Side-chain changes in a minibinder against a CENP-V/GFA domain protein

The target is a CENP-V/GFA domain-containing protein from the fungal family Teratosphaeriaceae, and the sequence used may represent a single domain. Its binding site spans the N-terminal loop, a methionine-rich helix, and several strands with their neighboring loops.

Target sequence: MPDFPWPEATEEEATYDLHCHCGTIRYTITISPPLYAEHSAKGDQYPAVECACSWCQRNGEICVHPLSKNVKWIHGGDHRNEYYFGKKIAPHWFCKTCASTLGGDMGPLMKKMGMEERMTINLRMLKDFDRTKLKINPVTAMKEAQPKYEDYIDRLYAESNEK

Starting binder, 68 residues in three helices: QEEMSEEDEEQLAIEIFFLMMEILEYLDDDDDDEIEEKLIKLFKKLMTGGMSPQEAMEELMELVEELQ

Structure prediction before any mutation:
Amino acid sequence: MPDFPWPEATEEEATYDLHCHCGTIRYTITISPPLYAEHSAKGDQYPAVECACSWCQRNGEICVHPLSKNVKWIHGGDHRNEYYFGKKIAPHWFCKTCASTLGGDMGPLMKKMGMEERMTINLRMLKDFDRTKLKINPVTAMKEAQPKYEDYIDRLYAESNEK
Amino acid sequence: QEEMSEEDEEQLAIEIFFLMMEILEYLDDDDDDEIEEKLIKLFKKLMTGGMSPQEAMEELMELVEELQ
Repeated sequence: MPDFPWPEATEEEATYDLHCHCGTIRYTITISPPLYAEHSAKGDQYPAVECACSWCQRNGEICVHPLSKNVKWIHGGDHRNEYYFGKKIAPHWFCKTCASTLGGDMGPLMKKMGMEERMTINLRMLKDFDRTKLKINPVTAMKEAQPKYEDYIDRLYAESNEK
Repeated sequence: QEEMSEEDEEQLAIEIFFLMMEILEYLDDDDDDEIEEKLIKLFKKLMTGGMSPQEAMEELMELVEELQ
């Protein structure tokens, strides 16, 4: 099985520093090919995904999906809070203090698909984030899938009339 | 007749993968487990070449309509 949809690793890799806005959570990712063209002699560049899913749209996430073993929590990894929705199988992380969204753990979903575990990593947390240096693949089909939401107004009326 | 370039097919397959992952995450406890099974089977067919990206997208869009 190829590593679809992830780009094939090359002989060139790079490690990048990330942290939340308050700096409490500090971590690194190692990725191949590198994120930036200037870090590759061949000009290979790992494409980030700008996804249209409801979570990423609301939080402005620009993501890569490194293997979980290539993500290292340097400091404050326990300071992540977790948000779940749907079947509640994949945590979405944010900082307990500054609310920066970090990405999440795709591992459970990868296992359902028979693939090696990966994390979603929000590149907006890069130490020197610069969108103009990234190769970005806009992935738009996810606009077609939305979580089921209770109508907030209908729920309020239902709760107030429950007597 | 050529409908899509090889590059367009690769992009479509990427879109299908992420849409499947999104749907799997958004299913809730009230959803039929049959839908989850259909998604996993669809993924395996796509990964093994048993289904084209175009066929997979068509089936996936039908599942999306069922969820709405």

None of these binders has been made or tested, and all structures and binding effects are predictions. Each trial modifies the best design so far, called the baseline, and its changes are kept only if predicted binding improves.

Trial 1 makes A13T and E25N. Binder Ala13 touches target Phe4, while Glu25 lies against target Phe85, Ala90 and Leu109 and hydrogen-bonds to His92. Per the model, binding moves neither up nor down, so the baseline stays. Thr13 keeps its contact, and Asn25 bonds to the backbone of target Ala90, which may offset the lost bond.

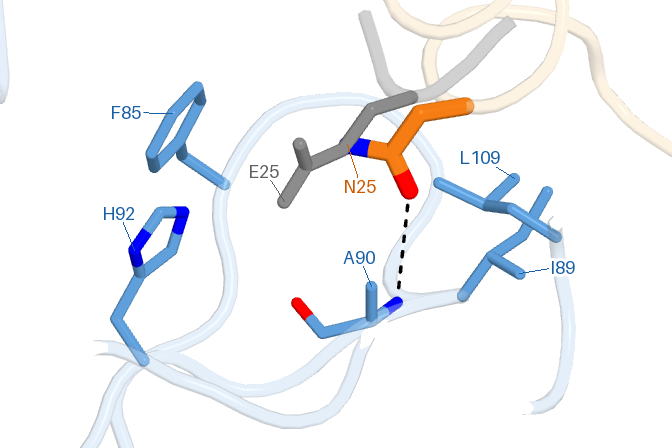
E25N is shown with the old side chain in gray, the new in orange, and target residues including Ala90, His92 and Leu109 in blue. Dashes in these pictures mark polar contacts in a single prediction; some don't hold up in repeat predictions, and the text doesn't count them.

Trial 2 makes E15S and L24F. Binder Glu15 hydrogen-bonds to the backbone of target Thr140 and Ala141, and Leu24 grazes target Leu109 and Met113. The modeled complex suggests that the pair loosens binding. The binder shifts, with Phe24 resting on target Leu109 and Met113 and Ser15 on target Met142. Serine is probably too short to preserve the backbone bonds.

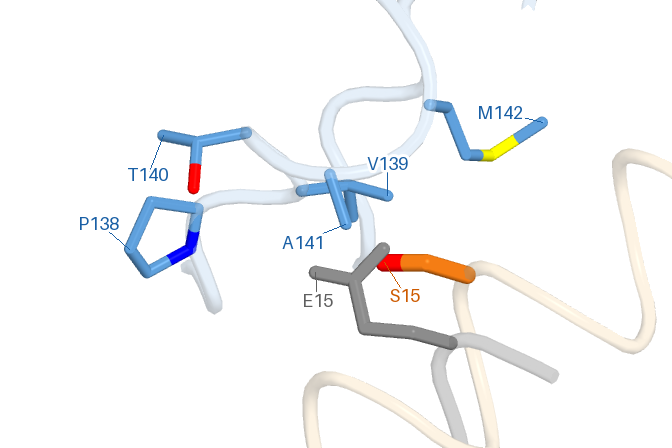
E15S is shown beside target Thr140, Ala141 and Met142.

Trial 3 combines Q11M and Y26F. Binder Gln11 hydrogen-bonds to target Asn137, and Tyr26 to target Ser54. The predicted complex appears less stable than the baseline. Met11 touches target Asn137 and Pro138, and Phe26 touches target Phe85 and Pro147, but both hydrogen bonds are gone. Either change could be responsible.

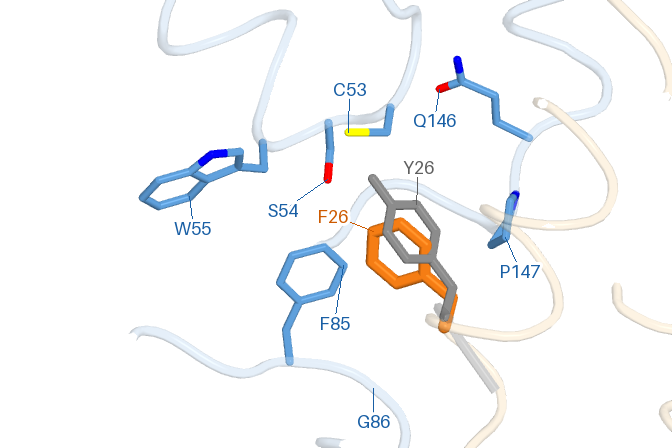
Y26F is shown with target Ser54, Phe85 and Pro147.

Trial 4 introduces E10H and E15Y. Binder Glu10 has no lasting contact, whereas Glu15 holds the target backbone. The target is expected to be bound worse than by the baseline. In a shifted pose, His10 meets target Phe4 and Tyr15 meets target Ala52, Gln146 and Pro147. Tyrosine, like serine, gives up glutamate's backbone bonds, a plausible shared cause.

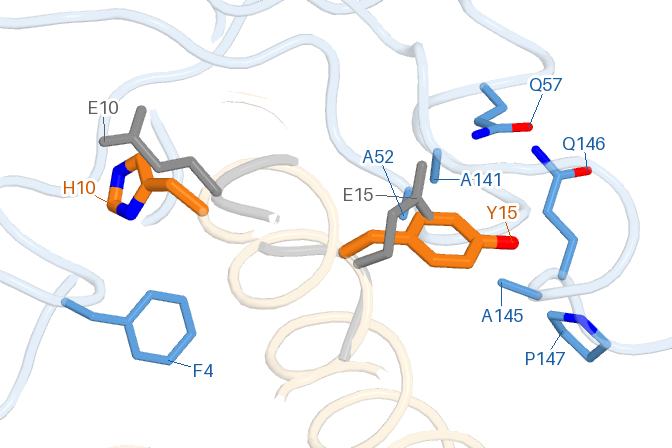
E15Y and E10H are shown near target Phe4, Ala52 and Gln146, with the old binder overlaid on the new pose.

Trial 5 pairs Q11M with F17L. Binder Gln11 bonds to target Asn137, and Phe17 sits among target Pro5, Trp6, Met110 and Met115. Modeled binding moves downward from the baseline. No reliable arrangement emerges, so the new contacts are unknown, though leucine may underfill this nonpolar pocket.

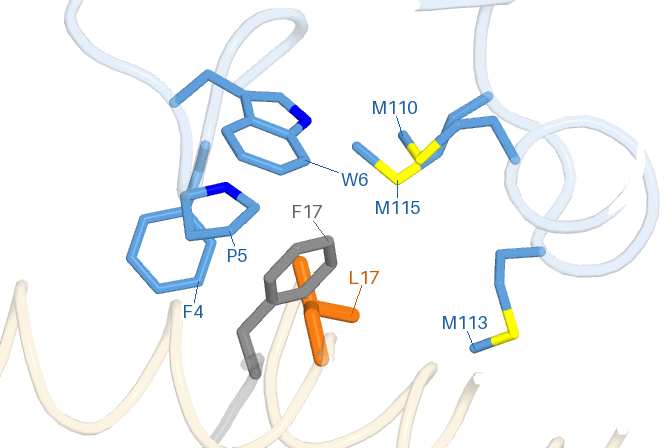
F17L is shown among target Pro5, Trp6, Met110 and Met115.

Trial 6 makes F18Y and I40V. Binder Phe18 contacts target Trp6, Val49, His65, Val139 and Met142, while Ile40 brushes target Lys112. The modeled complex suggests essentially unchanged binding, and neither change is kept. Tyr18 retains most of the ring contacts and hydrogen-bonds to target Trp6 and His65, perhaps just repaying the cost of burying its hydroxyl. Val40 remains peripheral.

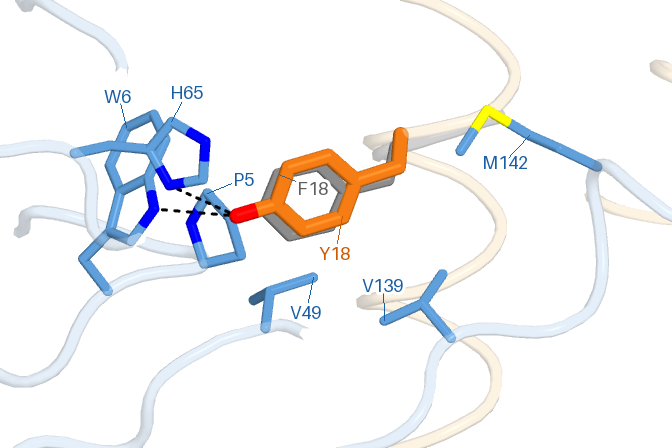
F18Y is shown with target Trp6, Val49 and His65.

Trial 7 makes Q11L and F18D, replacing the binder amide at target Asn137 and the ring at target Val49 and Val139. The computed complex appears less stable than the baseline. The binder cannot be placed with confidence. Burying aspartate's charge in a largely nonpolar pocket is probably costly, and leucine's side chain cannot hydrogen-bond.

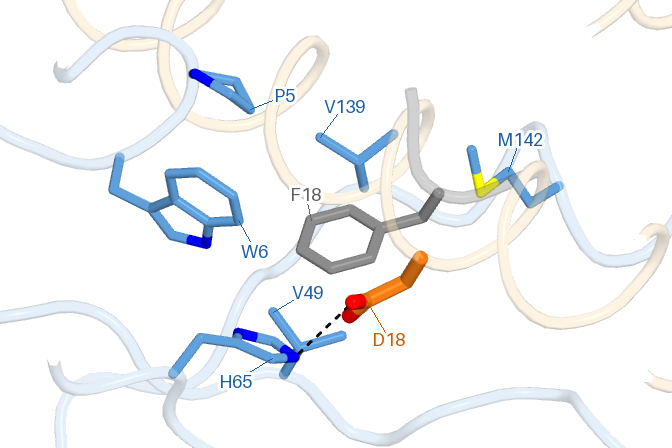
F18D is shown with target Val49, His65 and Val139.

Trial 8 combines L19K and M61D. Binder Leu19 rests on target Ala141 and Met142, and Met61 on target Glu144. The target is predicted to be bound worse than by the baseline. Lys19 only skims target Met142, Asp61 disengages, and binder Gln11 and Glu15 each lose a hydrogen bond. Trading nonpolar packing for charge may loosen this edge.

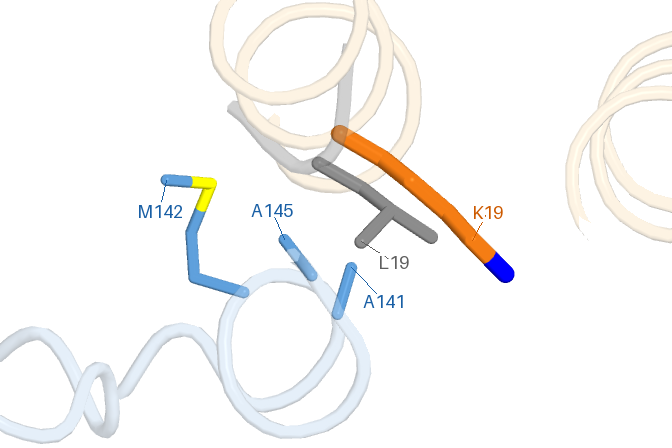
L19K is shown beside target Ala141, Met142 and Ala145.

Trial 9 introduces Q11R and M21V. Binder Gln11 bonds to target Asn137, and Met21 reaches Met106, Leu109, Met110 and Met113 on the target helix. Per the model, binding falls below the baseline. The pose is uncertain, but short, branched valine plausibly lacks methionine's reach, and arginine may also contribute.

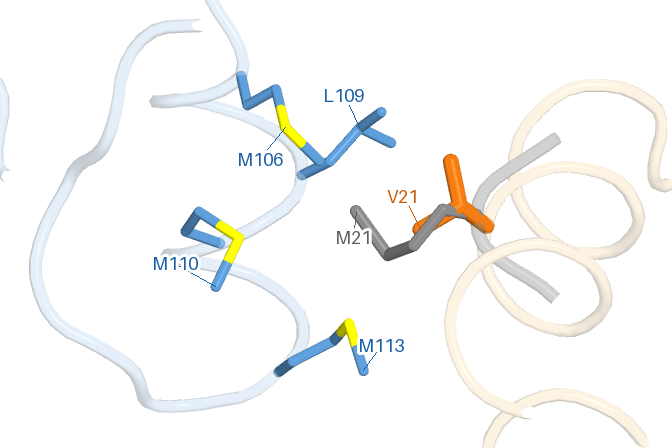
M21V is shown against target Met106, Leu109, Met110 and Met113.

Trial 10 makes L27E and D31W in a binder loop. Leu27 touches target Lys87 and shares a backbone hydrogen bond with it, while Asp31 has no stable target partner. Modeling suggests that these changes loosen binding. There is no dependable pose from which to explain the loss.

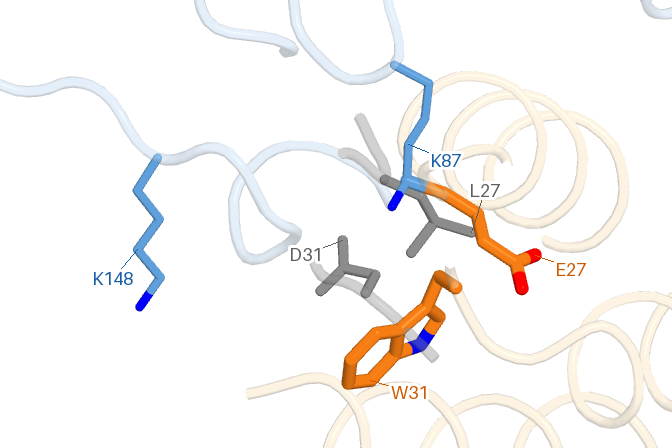
L27E and D31W are shown with target Lys87 and Lys148.

Trial 11 pairs I14F with Y26P. Binder Ile14 lightly touches target Phe4, Pro5, Asn137 and Val139, and Tyr26 contacts target Ser54, Phe85 and Ala145 through Pro147. The predicted complex appears more stable, and this design becomes the baseline. The binder shifts, seating Phe14 against target Pro5, Trp6, Pro47 and Val49, and Pro26 against target Lys87. Binder Glu10 also engages target Lys135 and Asn137. The larger ring likely fills nonpolar space, although proline may help by restricting the loop.

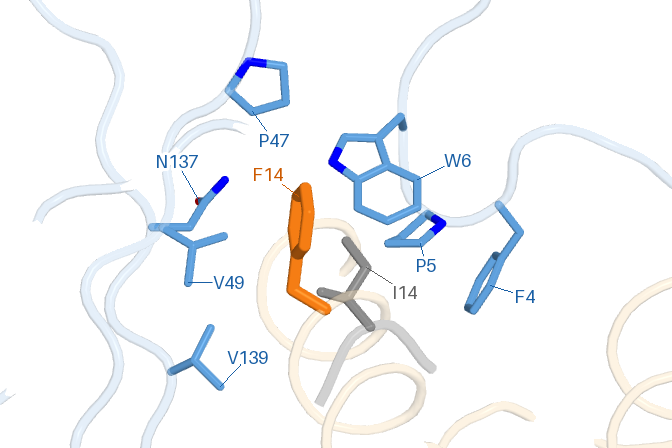
I14F is shown among target Pro5, Trp6, Pro47 and Val49.

Trial 12 makes L24K and E36K. Binder Leu24 now lies against target Leu109, Lys112 and Met113, and Glu36 forms a salt bridge with that lysine. Modeled binding moves sharply downward from the baseline. No pose is trustworthy, but both new lysines could repel target Lys112 while sacrificing packing and the salt bridge.

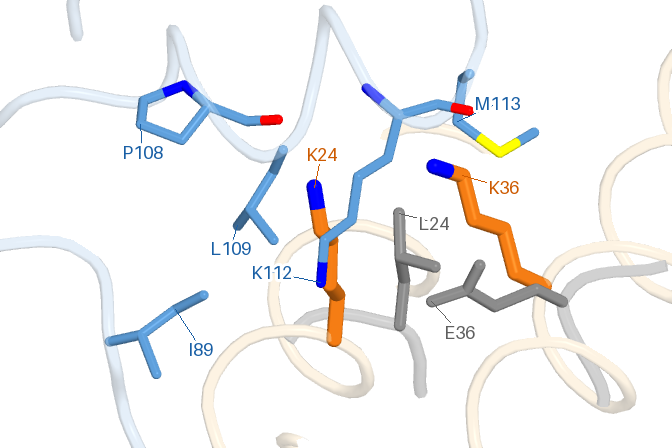
L24K and E36K are overlaid on the earlier pose beside target Leu109, Lys112 and Met113.

Trial 13 combines E10Q and F43L. Binder Glu10 touches target Pro47, pairs with Lys135 and hydrogen-bonds to Asn137, while binder Phe43 contacts target Phe4, Met113 and Met115. The modeled complex suggests tighter binding, and both changes join the baseline. Gln10 loses the salt bridge but keeps the other contacts, Leu43 retains its neighbors, and binder Ile40 gains target Met113. A closer fit is possible, but the contacts do not clearly explain the gain.

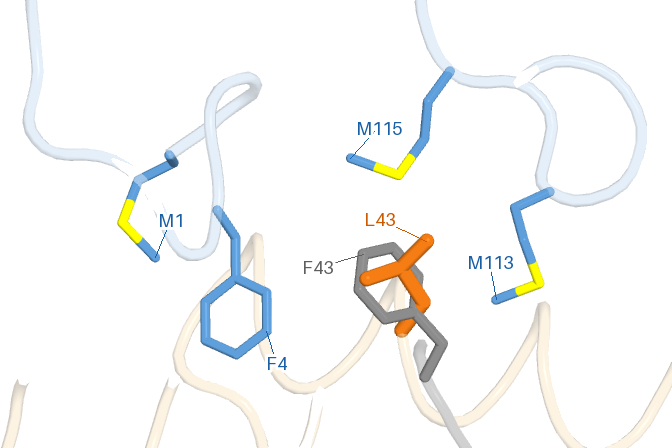
F43L is shown with target Phe4, Met113 and Met115.

Trial 14 introduces L24Y and M47R. Binder Leu24 contacts target Leu109, Lys112 and Met113, and Met47 touches target Met1 and Pro2. The target is expected to be bound better, making this the new baseline. Tyr24 preserves the packing and bonds to the backbone of target Lys112. Arg47 bonds to the backbone of target Met1 and Pro2, and binder Glu22 switches its salt bridge from target Lys88 to Lys87. The added backbone bonds plausibly account for the gain.

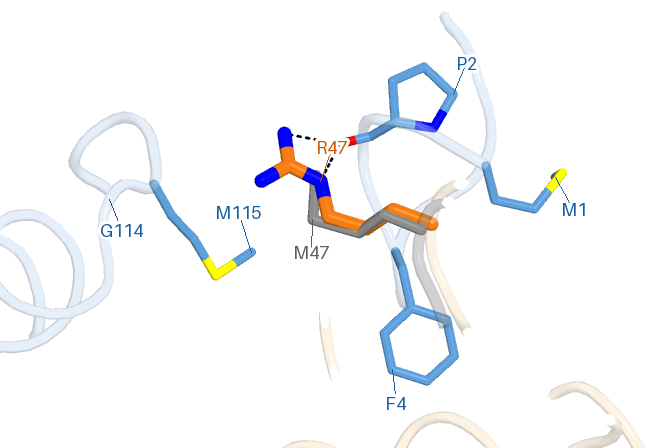
M47R is shown beside target Met1, Pro2 and Phe4.

Trial 15 makes F18L and Y24M. Binder Phe18 sits against target Val49, His65 and Val139, and Tyr24 against the target helix. The computed complex appears far less stable than the baseline. Leu18 touches target Val139 and Met142 but loses Val49 and His65. Binder Met24 loses target Leu109, and Gln10 releases target Pro47 and Asn137. The replacements probably cover less of the surface than the rings do.

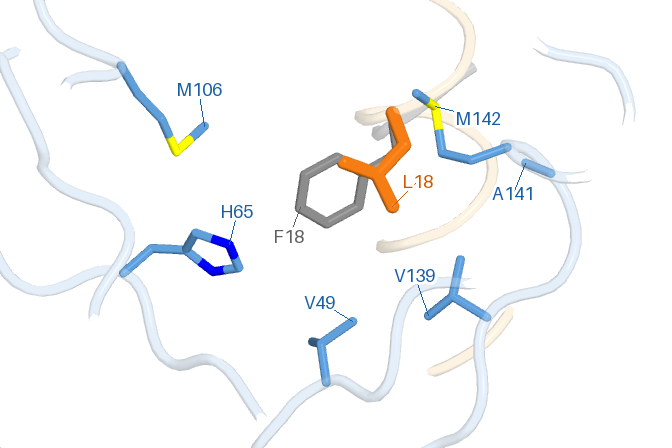
F18L is shown with target Val49, His65, Val139 and Met142.

Trial 16 pairs Q11N with K44R. Binder Gln11 now bonds to the backbone of target Pro138, and Lys44 makes no persistent contact. Per the model, binding stays level, and the baseline stands. Asn11 keeps that bond and Arg44 remains uninvolved, suggesting that either amide serves at position 11.

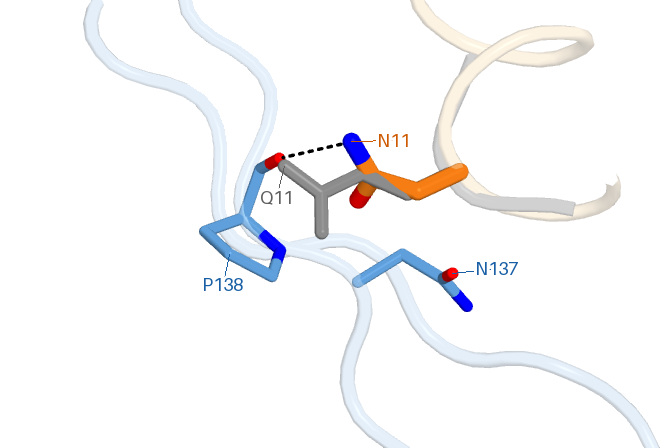
Q11N is shown beside target Asn137 and Pro138.

The best design comes from trial 14 and carries E10Q, I14F, L24Y, Y26P, F43L and M47R. It is predicted to bind far better than the starting binder, with a confidently modeled interface.

Final sequence: QEEMSEEDEQQLAFEIFFLMMEIYEPLDDDDDDEIEEKLIKLLKKLRTGGMSPQEAMEELMELVEELQ

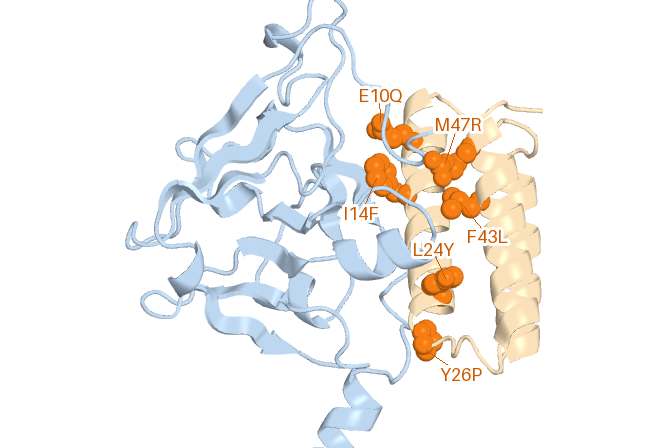
The final complex is shown with the target in pale blue, the binder in pale orange, and changed side chains as orange spheres.

Because all changes come in pairs, preferences at single positions are inferences. The predictions favor a large nonpolar face on the binder's first helix, with aromatic rings at 14, 17 and 18 facing the region around target Trp6 and Val49, and methionine at 21 and tyrosine at 24 facing the target helix. Around this core they favor hydrogen-bonding side chains: amides at binder positions 10 and 11, glutamate at 15 and arginine at 47. Proline at 26 and leucine at 43 accompany gains. The predictions disfavor shrinking the core side chains, putting charge at 18, 19 or 24, placing lysines near target Lys112, and giving up the bonds between binder Glu15 and the target backbone.